# Substitutions in a minibinder against a transcriptional antiterminator

The target is a transcriptional antiterminator from Alteromonadales, possibly a single domain of it.

Target sequence: MSNLILKCDLHDYLEIACIYKITVELTLKNGVHIVGTPITTGVNKESGEYLVVQIKHGVEDVSIPLLSLQSMRAISSNSHFDKIEFTHE

Starting binder sequence: LSEEDRRLIRRLFEKYRSPRMEEIVARLRDIVARAGEPGAIEEYMRLRREAGREYGDPEVDELFRRFLKNFRRAYQAAQ

A model of the two together, with the target as the first chain:
Amino acid sequence: MSNLILKCDLHDYLEIACIYKITVELTLKNGVHIVGTPITTGVNKESGEYLVVQIKHGVEDVSIPLLSLQSMRAISSNSHFDKIEFTHE
Amino acid sequence: LSEEDRRLIRRLFEKYRSPRMEEIVARLRDIVARAGEPGAIEEYMRLRREAGREYGDPEVDELFRRFLKNFRRAYQAAQ
Repeated sequence: MSNLILKCDLHDYLEIACIYKITVELTLKNGVHIVGTPITTGVNKESGEYLVVQIKHGVEDVSIPLLSLQSMRAISSNSHFDKIEFTHE
Repeated sequence: LSEEDRRLIRRLFEKYRSPRMEEIVARLRDIVARAGEPGAIEEYMRLRREAGREYGDPEVDELFRRFLKNFRRAYQAAQ
């Protein structure tokens, strides 16, 4: 099955970043890089699960589909992770 | 706990009908109650891996995801 569902442990690291307000560099599958602080995850009936990220100045939030994520690298020092690769399948 | 959380818990209790599922939910509630304490997130992660090995069920995965959101809210309220 060609499955695009994010693995459970990987989803947990996204939520951990939200919990502890860890600033990260997100790399999308299309090569785009986004630096910001994850705030929450959610679900849209039409587009599926997404991550809300507060970008640079805190005045703008962006919603990123979870399935578009390739990697998340911690910019702020923390004890939870350094880099998470979001493998599909 | 939201009404959706309670419905999922009831569904899992009916599906598995086991003291182990009741124990898992009780431990999750305790972990969330201690969200502001050092080590609580590590307890969550250990329990999640245990339950993942025991059940292999998307609804159990959803239970854990919902409790981690509850953990986040409790942690932030304690800050």

Every structure and binding outcome here is a computational prediction, and none comes from an assay.

1. The first design makes Ile41Met, Tyr44Arg, Asp61Asn and Leu68Ile in the binder, and it outperforms the starting sequence in silico. On helix 3, Ile41 packs against target Tyr20, while the longer Met41 also reaches target Ile16 and His80. Tyr44 only grazes target Asp12, but Arg44 forms a salt bridge with it. On helix 4, Asn61 loses target Cys8, and Ile68 keeps target Glu15 while giving up Asp12 and Ile19. The new charge pair and wider packing plausibly outweigh these losses, though no substitution is tested alone. This design becomes the parent, the best so far, on which the next is built and against which it is judged.

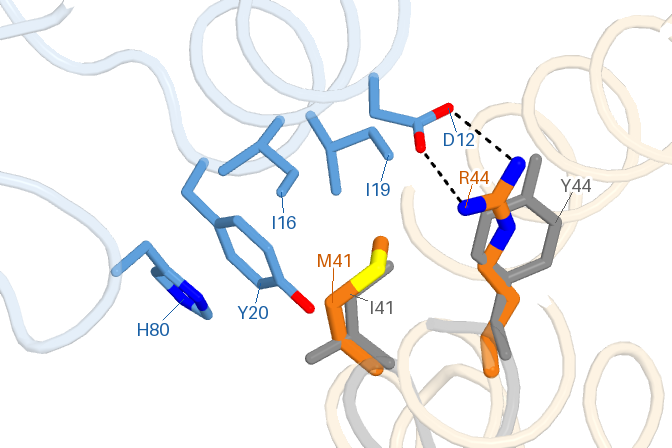
Ile41Met and Tyr44Arg near target Asp12, Ile16, Tyr20 and His80, with old side chains gray, new ones orange and target residues blue. The close-ups each come from a single predicted structure, whose polar contacts are dashed; a bond that most other predictions lack is treated as absent in the text.

2. Arg72Ile and Tyr75His, both on helix 4, are computed to be strongly unfavorable. In the parent, binder Arg72 forms a salt bridge with target Glu15, hydrogen-bonds to Thr40 and packs against Ile19, while binder Tyr75 lies against target Ile19 and Tyr20. Isoleucine can make neither polar bond, and histidine offers a smaller, more polar ring. Either loss may explain why the variant has no reliable placement on the target. The parent stays.

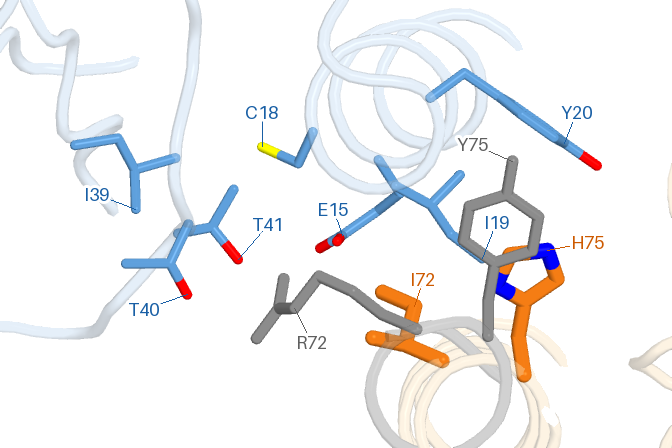
Arg72Ile and Tyr75His with target Glu15, Ile19, Tyr20 and Thr40.

3. With Arg44Lys, Arg65Trp, Phe71Trp and Arg72Gln, the design underperforms badly in silico and is dropped. No trustworthy complex emerges, so only the parent's contacts can guide us. Binder Arg65 rests on target His11 and pairs with Glu49, and binder Phe71 packs against target Ile19. Trp65 and Gln72 remove the charges facing target Glu49 and Glu15, Trp71 adds bulk, and Lys44 shortens the reach toward target Asp12. The blame cannot be divided among them.

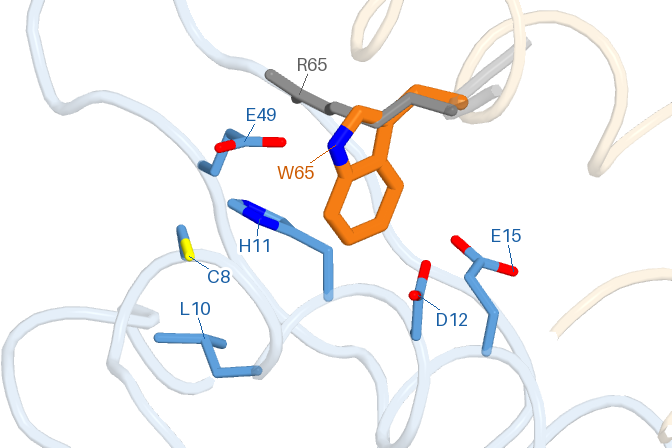
Arg65Trp overlaid on the parent's pose, near target His11 and Glu49.

4. Glu3Ala with Ile68Leu is computed to be about neutral. Position 3, on helix 1, has no lasting target contact with either side chain. Leu68 adds target Asp12 and Ile19 to the Glu15 contact made by Ile68, while binder Met45 loses its packing on Asp12. More contacts at one position need not improve the whole, and the parent is kept.

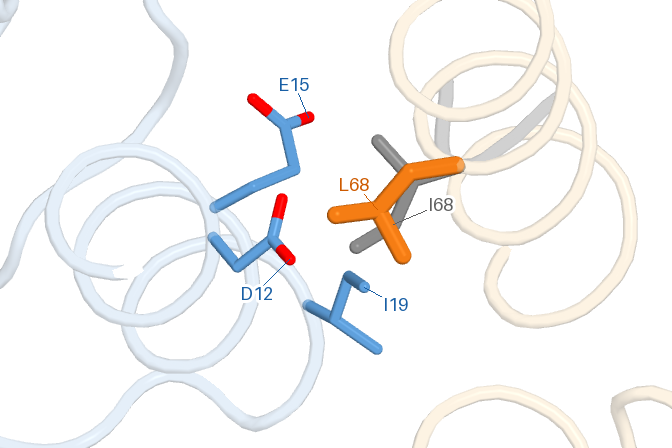
Ile68Leu beside target Asp12, Glu15 and Ile19.

5. The pair Gly52Ala and Lys69Ile outperforms the parent in silico. Binder Lys69 has a salt bridge to target Glu15 and a hydrogen bond to Thr41, whereas Ile69 simply packs against Glu15. Binder Arg72 now bonds to target Thr41, and binder Asn61 gains packing on target Cys8. Perhaps Arg72 can serve this polar patch without a second positive side chain beside it. Ala52 makes no steady target contact, but alanine favors a helix more than glycine does and may stabilize helix 3. Both substitutions are carried forward.

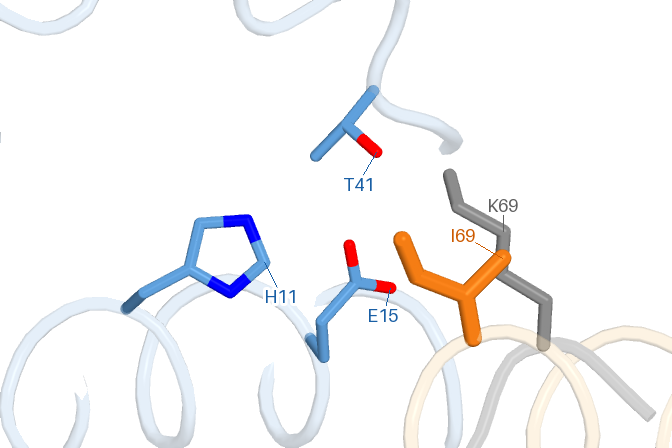
Lys69Ile among target His11, Glu15 and Thr41.

6. Combining Arg44Asn, Asn61Asp, Arg65Glu and Phe71Glu proves strongly unfavorable in the calculation, which finds no dependable binding position. Asn44 cannot keep the salt bridge to target Asp12, Glu65 puts like charge opposite target Glu49, and Glu71 replaces the ring against target Ile19. Asp61 adds another negative charge where asparagine touches target Cys8. Repulsion from this acidic surface is a reasonable inference, and the parent stands.

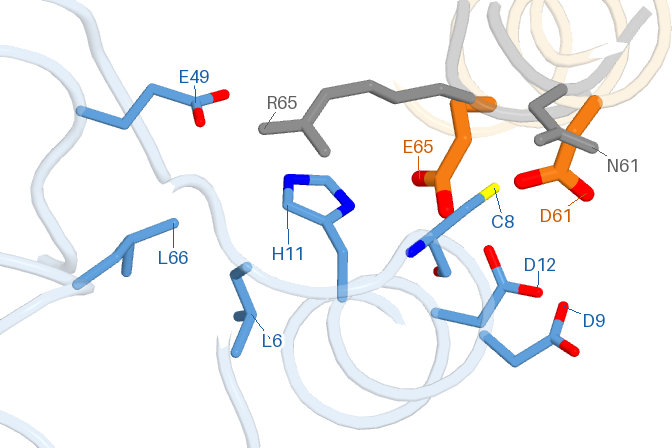
Arg65Glu and Asn61Asp overlaid on the parent's pose, near target Cys8, His11 and Glu49.

7. Glu42His and Arg48Ala, on helix 3, together underperform in silico. Glu42 only brushes target Ser79 and His80, whereas His42 packs against both and hydrogen-bonds to Ser79. Binder Met45 also gains packing on target Asp12 and Tyr13. However, Ala48 gives up the arginine's salt bridge to target Asp9, and binder Arg72 loses its bond to target Thr41. The gains apparently fail to repay these losses, so neither substitution is kept.

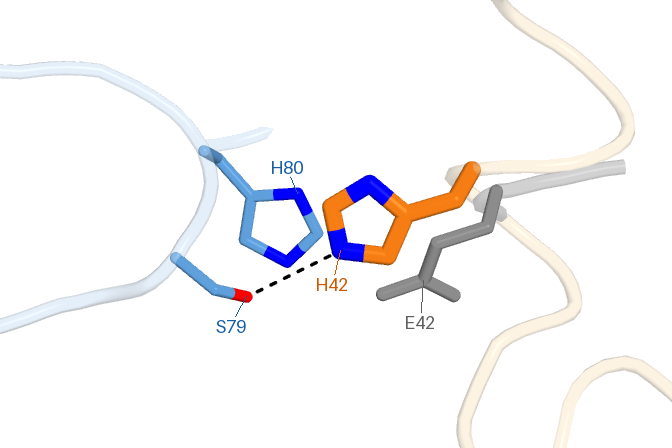
Glu42His next to target Ser79 and His80.

8. Arg65Gln, Ile69Val, Arg72Leu and Gln76Glu, all on helix 4, are computed to be highly unfavorable, leaving the parent in place. The variant cannot be docked with confidence. Gln65 and Leu72 lack the charges that pair with target Glu49 and Glu15, and leucine cannot hydrogen-bond to target Thr40 or Thr41. Val69 offers less surface to Glu15, while Glu76 brings a charge to a position that skims target Ile39. The lost arginines are the likeliest cause.

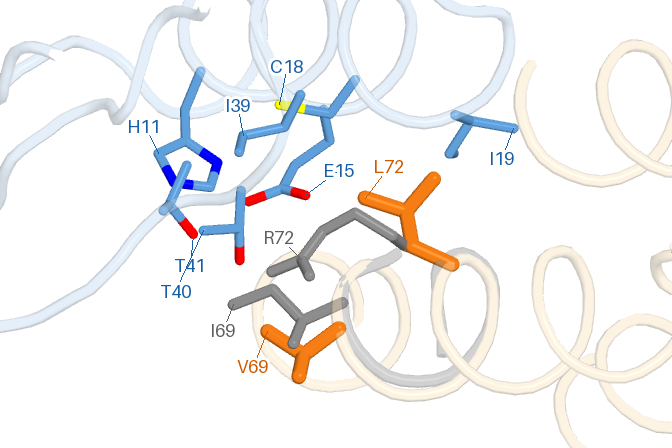
Arg72Leu and Ile69Val overlaid on the parent's pose, near target Glu15, Ile19, Thr40 and Thr41.

9. The design carrying Met41Gln and Asn61Met underperforms by a wide margin in silico and is discarded. The binder adopts another pose. Where Met41 packs against target Ile16, Tyr20 and His80, Gln41 instead touches target Cys8 and hydrogen-bonds to Asp12. Met61 loses the asparagine's contact with Cys8. A polar amide may suit the largely hydrophobic patch around target Ile16 and Tyr20 poorly, though Met61 could also contribute.

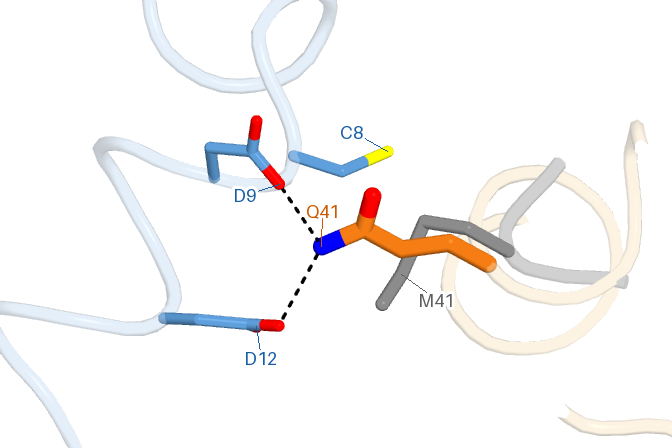
Met41Gln with target Cys8, Asp9 and Asp12, the parent overlaid on the variant's pose.

10. Asn61Asp with Arg65Lys is computed to be favorable and gives the new parent. Asp61 packs against target Cys8 as asparagine does, and Lys65 keeps the arginine's packing on target His11 and salt bridge to Glu49. The visible gain is farther along helix 4, where binder Gln76 hydrogen-bonds to the backbone of target Ile39. The contacts at the substituted positions do not explain the improvement. Asp61, also present in design 6, is evidently acceptable in this setting.

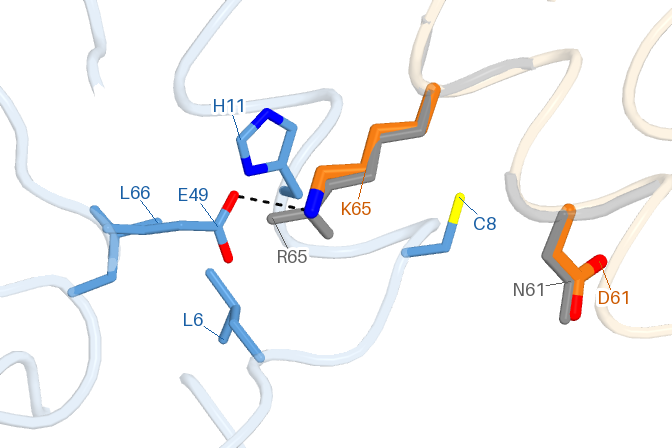
Arg65Lys and Asn61Asp near target Cys8, His11 and Glu49.

11. Glu42His together with Gln76Glu underperforms severely in silico. His42 bonds to the backbone of target Ser79, where Glu42 merely grazes target His80. Glu76 loses the bond to the backbone of target Ile39, perhaps because a carboxylate cannot donate a hydrogen bond as an amide can. Binder Met45 and Arg48 gain packing, but binder Ile69, Phe71 and Arg72 lose contacts with target Glu15, Ile19 and Thr41, respectively. As in design 7, helix 3 seems to gain at the expense of helix 4. The parent is retained.

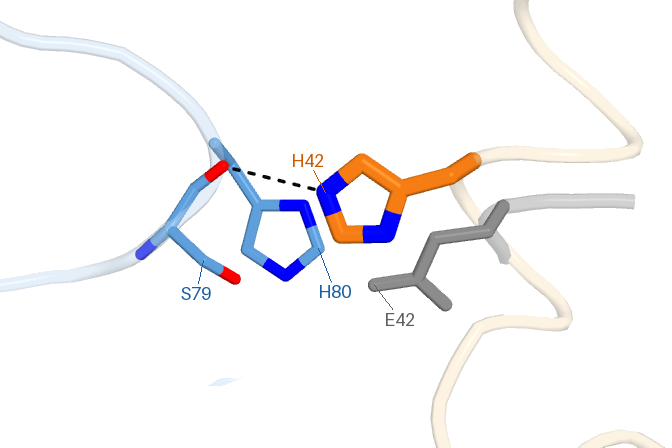
Glu42His alongside target Ser79 and His80.

12. The calculation finds Tyr75Lys with Gln76Lys strongly unfavorable, and the parent remains. Tyr75's packing on target Ile19 and Tyr20 disappears, as does Gln76's bond to target Ile39. The binder shifts pose, with neither lysine in steady contact. Although the target site is acidic, positive charge appears to be a poor replacement for a ring on its hydrophobic part.

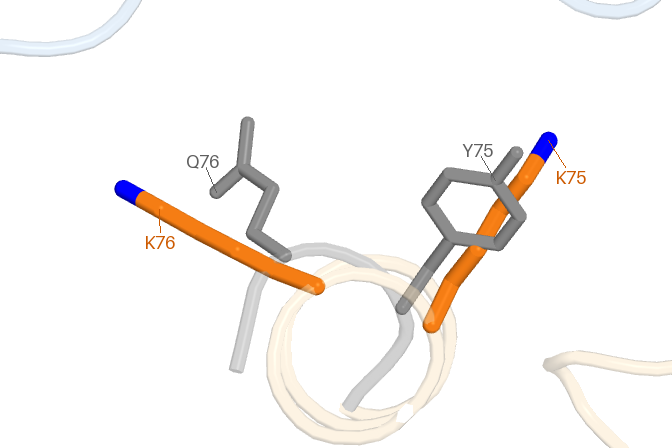
Tyr75Lys and Gln76Lys, with the parent overlaid on the variant's pose and no target residue near enough to draw.

13. Arg44Tyr, Lys65Arg, Ile68Leu and Ile69Lys restore the starting residues at these positions, and the design greatly underperforms the parent in silico. Tyr44 gives up the salt bridge to target Asp12, although binder Arg48 gains one there. Arg65 keeps the lysine's contacts, and Leu68 adds target Ile19. Lys69 trades packing on target Glu15 for hydrogen bonds to Thr41, while binder Arg72 loses its own bond to Thr41 and binder Gln76 lets go of target Ile39. This mirrors design 5 and suggests that Lys69 competes with Arg72. None of the reversions is kept.

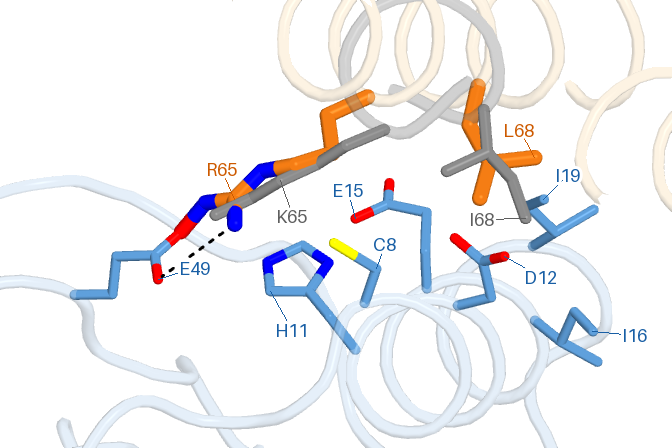
Ile68Leu and Lys65Arg near target His11, Asp12, Glu15, Ile19 and Glu49.

14. Arg72His and Gln76Asp are computed to be very unfavorable, with no credible bound arrangement. Histidine is shorter than arginine and mostly uncharged, so it is unlikely to link target Glu15, Thr40 and Thr41. Aspartate lacks the length and the amide with which Gln76 meets the backbone of target Ile39. The parent again stays.

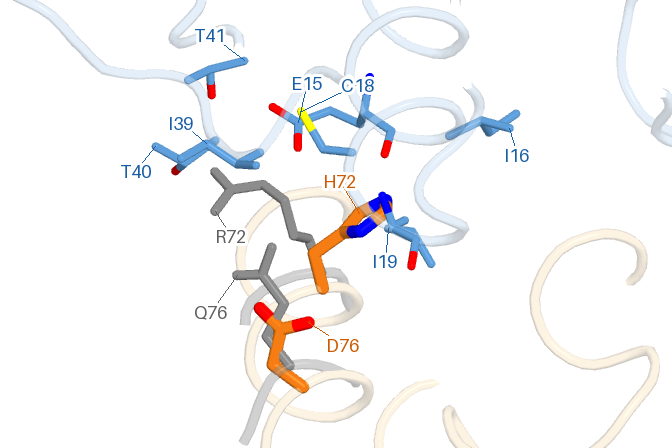
Arg72His and Gln76Asp overlaid on the parent's pose, near target Glu15, Ile39, Thr40 and Thr41.

15. Lys65Gly with Phe71Lys underperforms heavily in silico and is set aside. The binder settles in a different position. Gly65 has no side chain for target His11 or Glu49 and only skims target Ile19 and Tyr20. Lys71 pairs with target Asp12, abandoning the phenylalanine's place on Ile19. A new salt bridge apparently counts for little when the established contacts are lost.

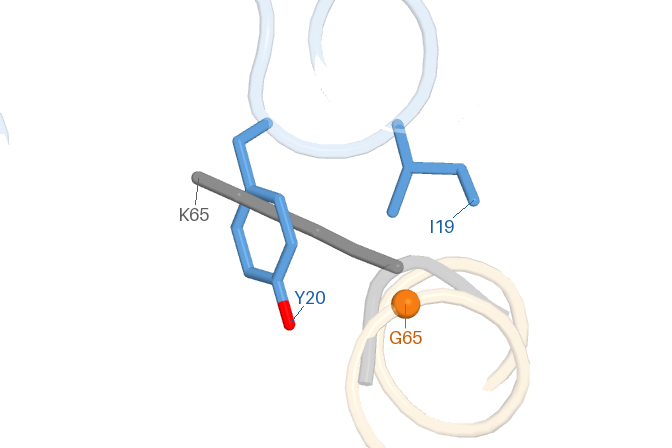
Lys65Gly near target Ile19 and Tyr20, the parent overlaid on the variant's pose.

16. Ile68Leu with Phe71Tyr outperforms the parent in silico, and both are kept. Leu68 packs against target Asp12 and Glu15 just as Ile68 does, and Tyr71 keeps a ring on target Ile19. Binder Lys65 gains target Cys8, while binder Met41 loses target Ile16 and binder Tyr75 loses target Tyr20. These contacts do not clearly account for the gain. The neutral design 4 hints that Tyr71 matters more than Leu68, but its background differs.

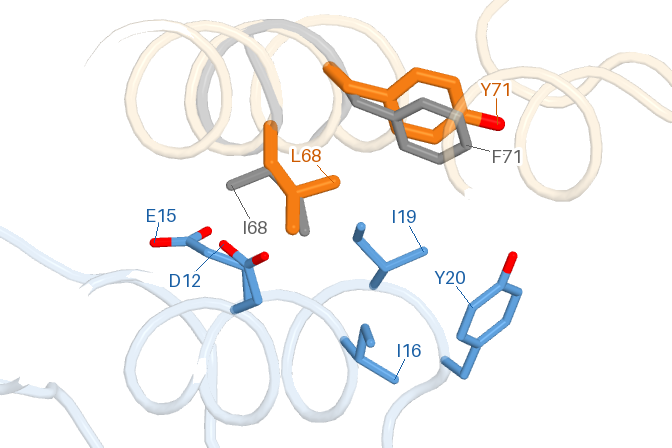
Ile68Leu and Phe71Tyr with target Asp12, Glu15 and Ile19.

Design 16 is the best overall. It has a confidently predicted interface and far outperforms the starting binder in silico, differing from it by Ile41Met, Tyr44Arg, Gly52Ala, Arg65Lys, Lys69Ile and Phe71Tyr.

Final binder sequence: LSEEDRRLIRRLFEKYRSPRMEEIVARLRDIVARAGEPGAMEERMRLRREAAREYGDPEVDELFKRFLINYRRAYQAAQ

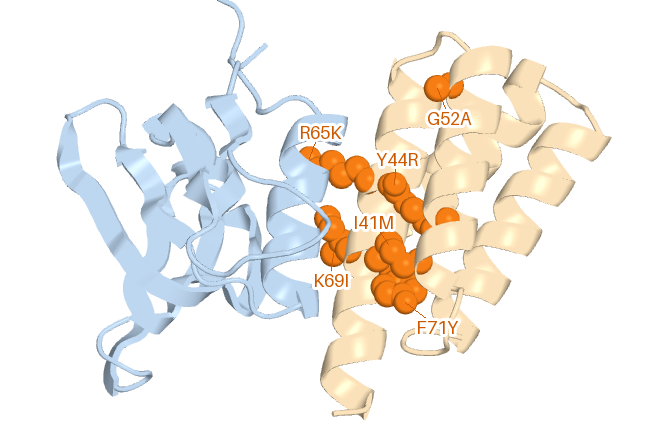
The whole final complex, with the target pale blue, the binder pale orange and side chains that differ from the start as orange spheres.

For this target, the predictions favor long, positive side chains facing its acidic residues: binder Arg44 to Asp12, Arg48 to Asp9, Lys65 to Glu49 and Arg72 to Glu15. Arg72 also hydrogen-bonds to target Thr40 and Thr41, and every design that replaces it loses a reliable pose, though it is never changed alone. The predictions further favor aromatic rings at binder positions 71 and 75 against target Ile19, aliphatic side chains at 68 and 69 against target Glu15, and glutamine at 76 for the backbone of target Ile39. Binder Asp61 and Met45 complete the interface at target Cys8 and Ile16, and a hydrophobic residue seems preferable at binder position 41.

On the evidence of these combined substitutions, the predictions argue against removing or reversing the positive charges, placing charged residues at binder positions 71, 75 or 76, restoring lysine at 69, or adding contacts on helix 3 at the cost of those on helix 4.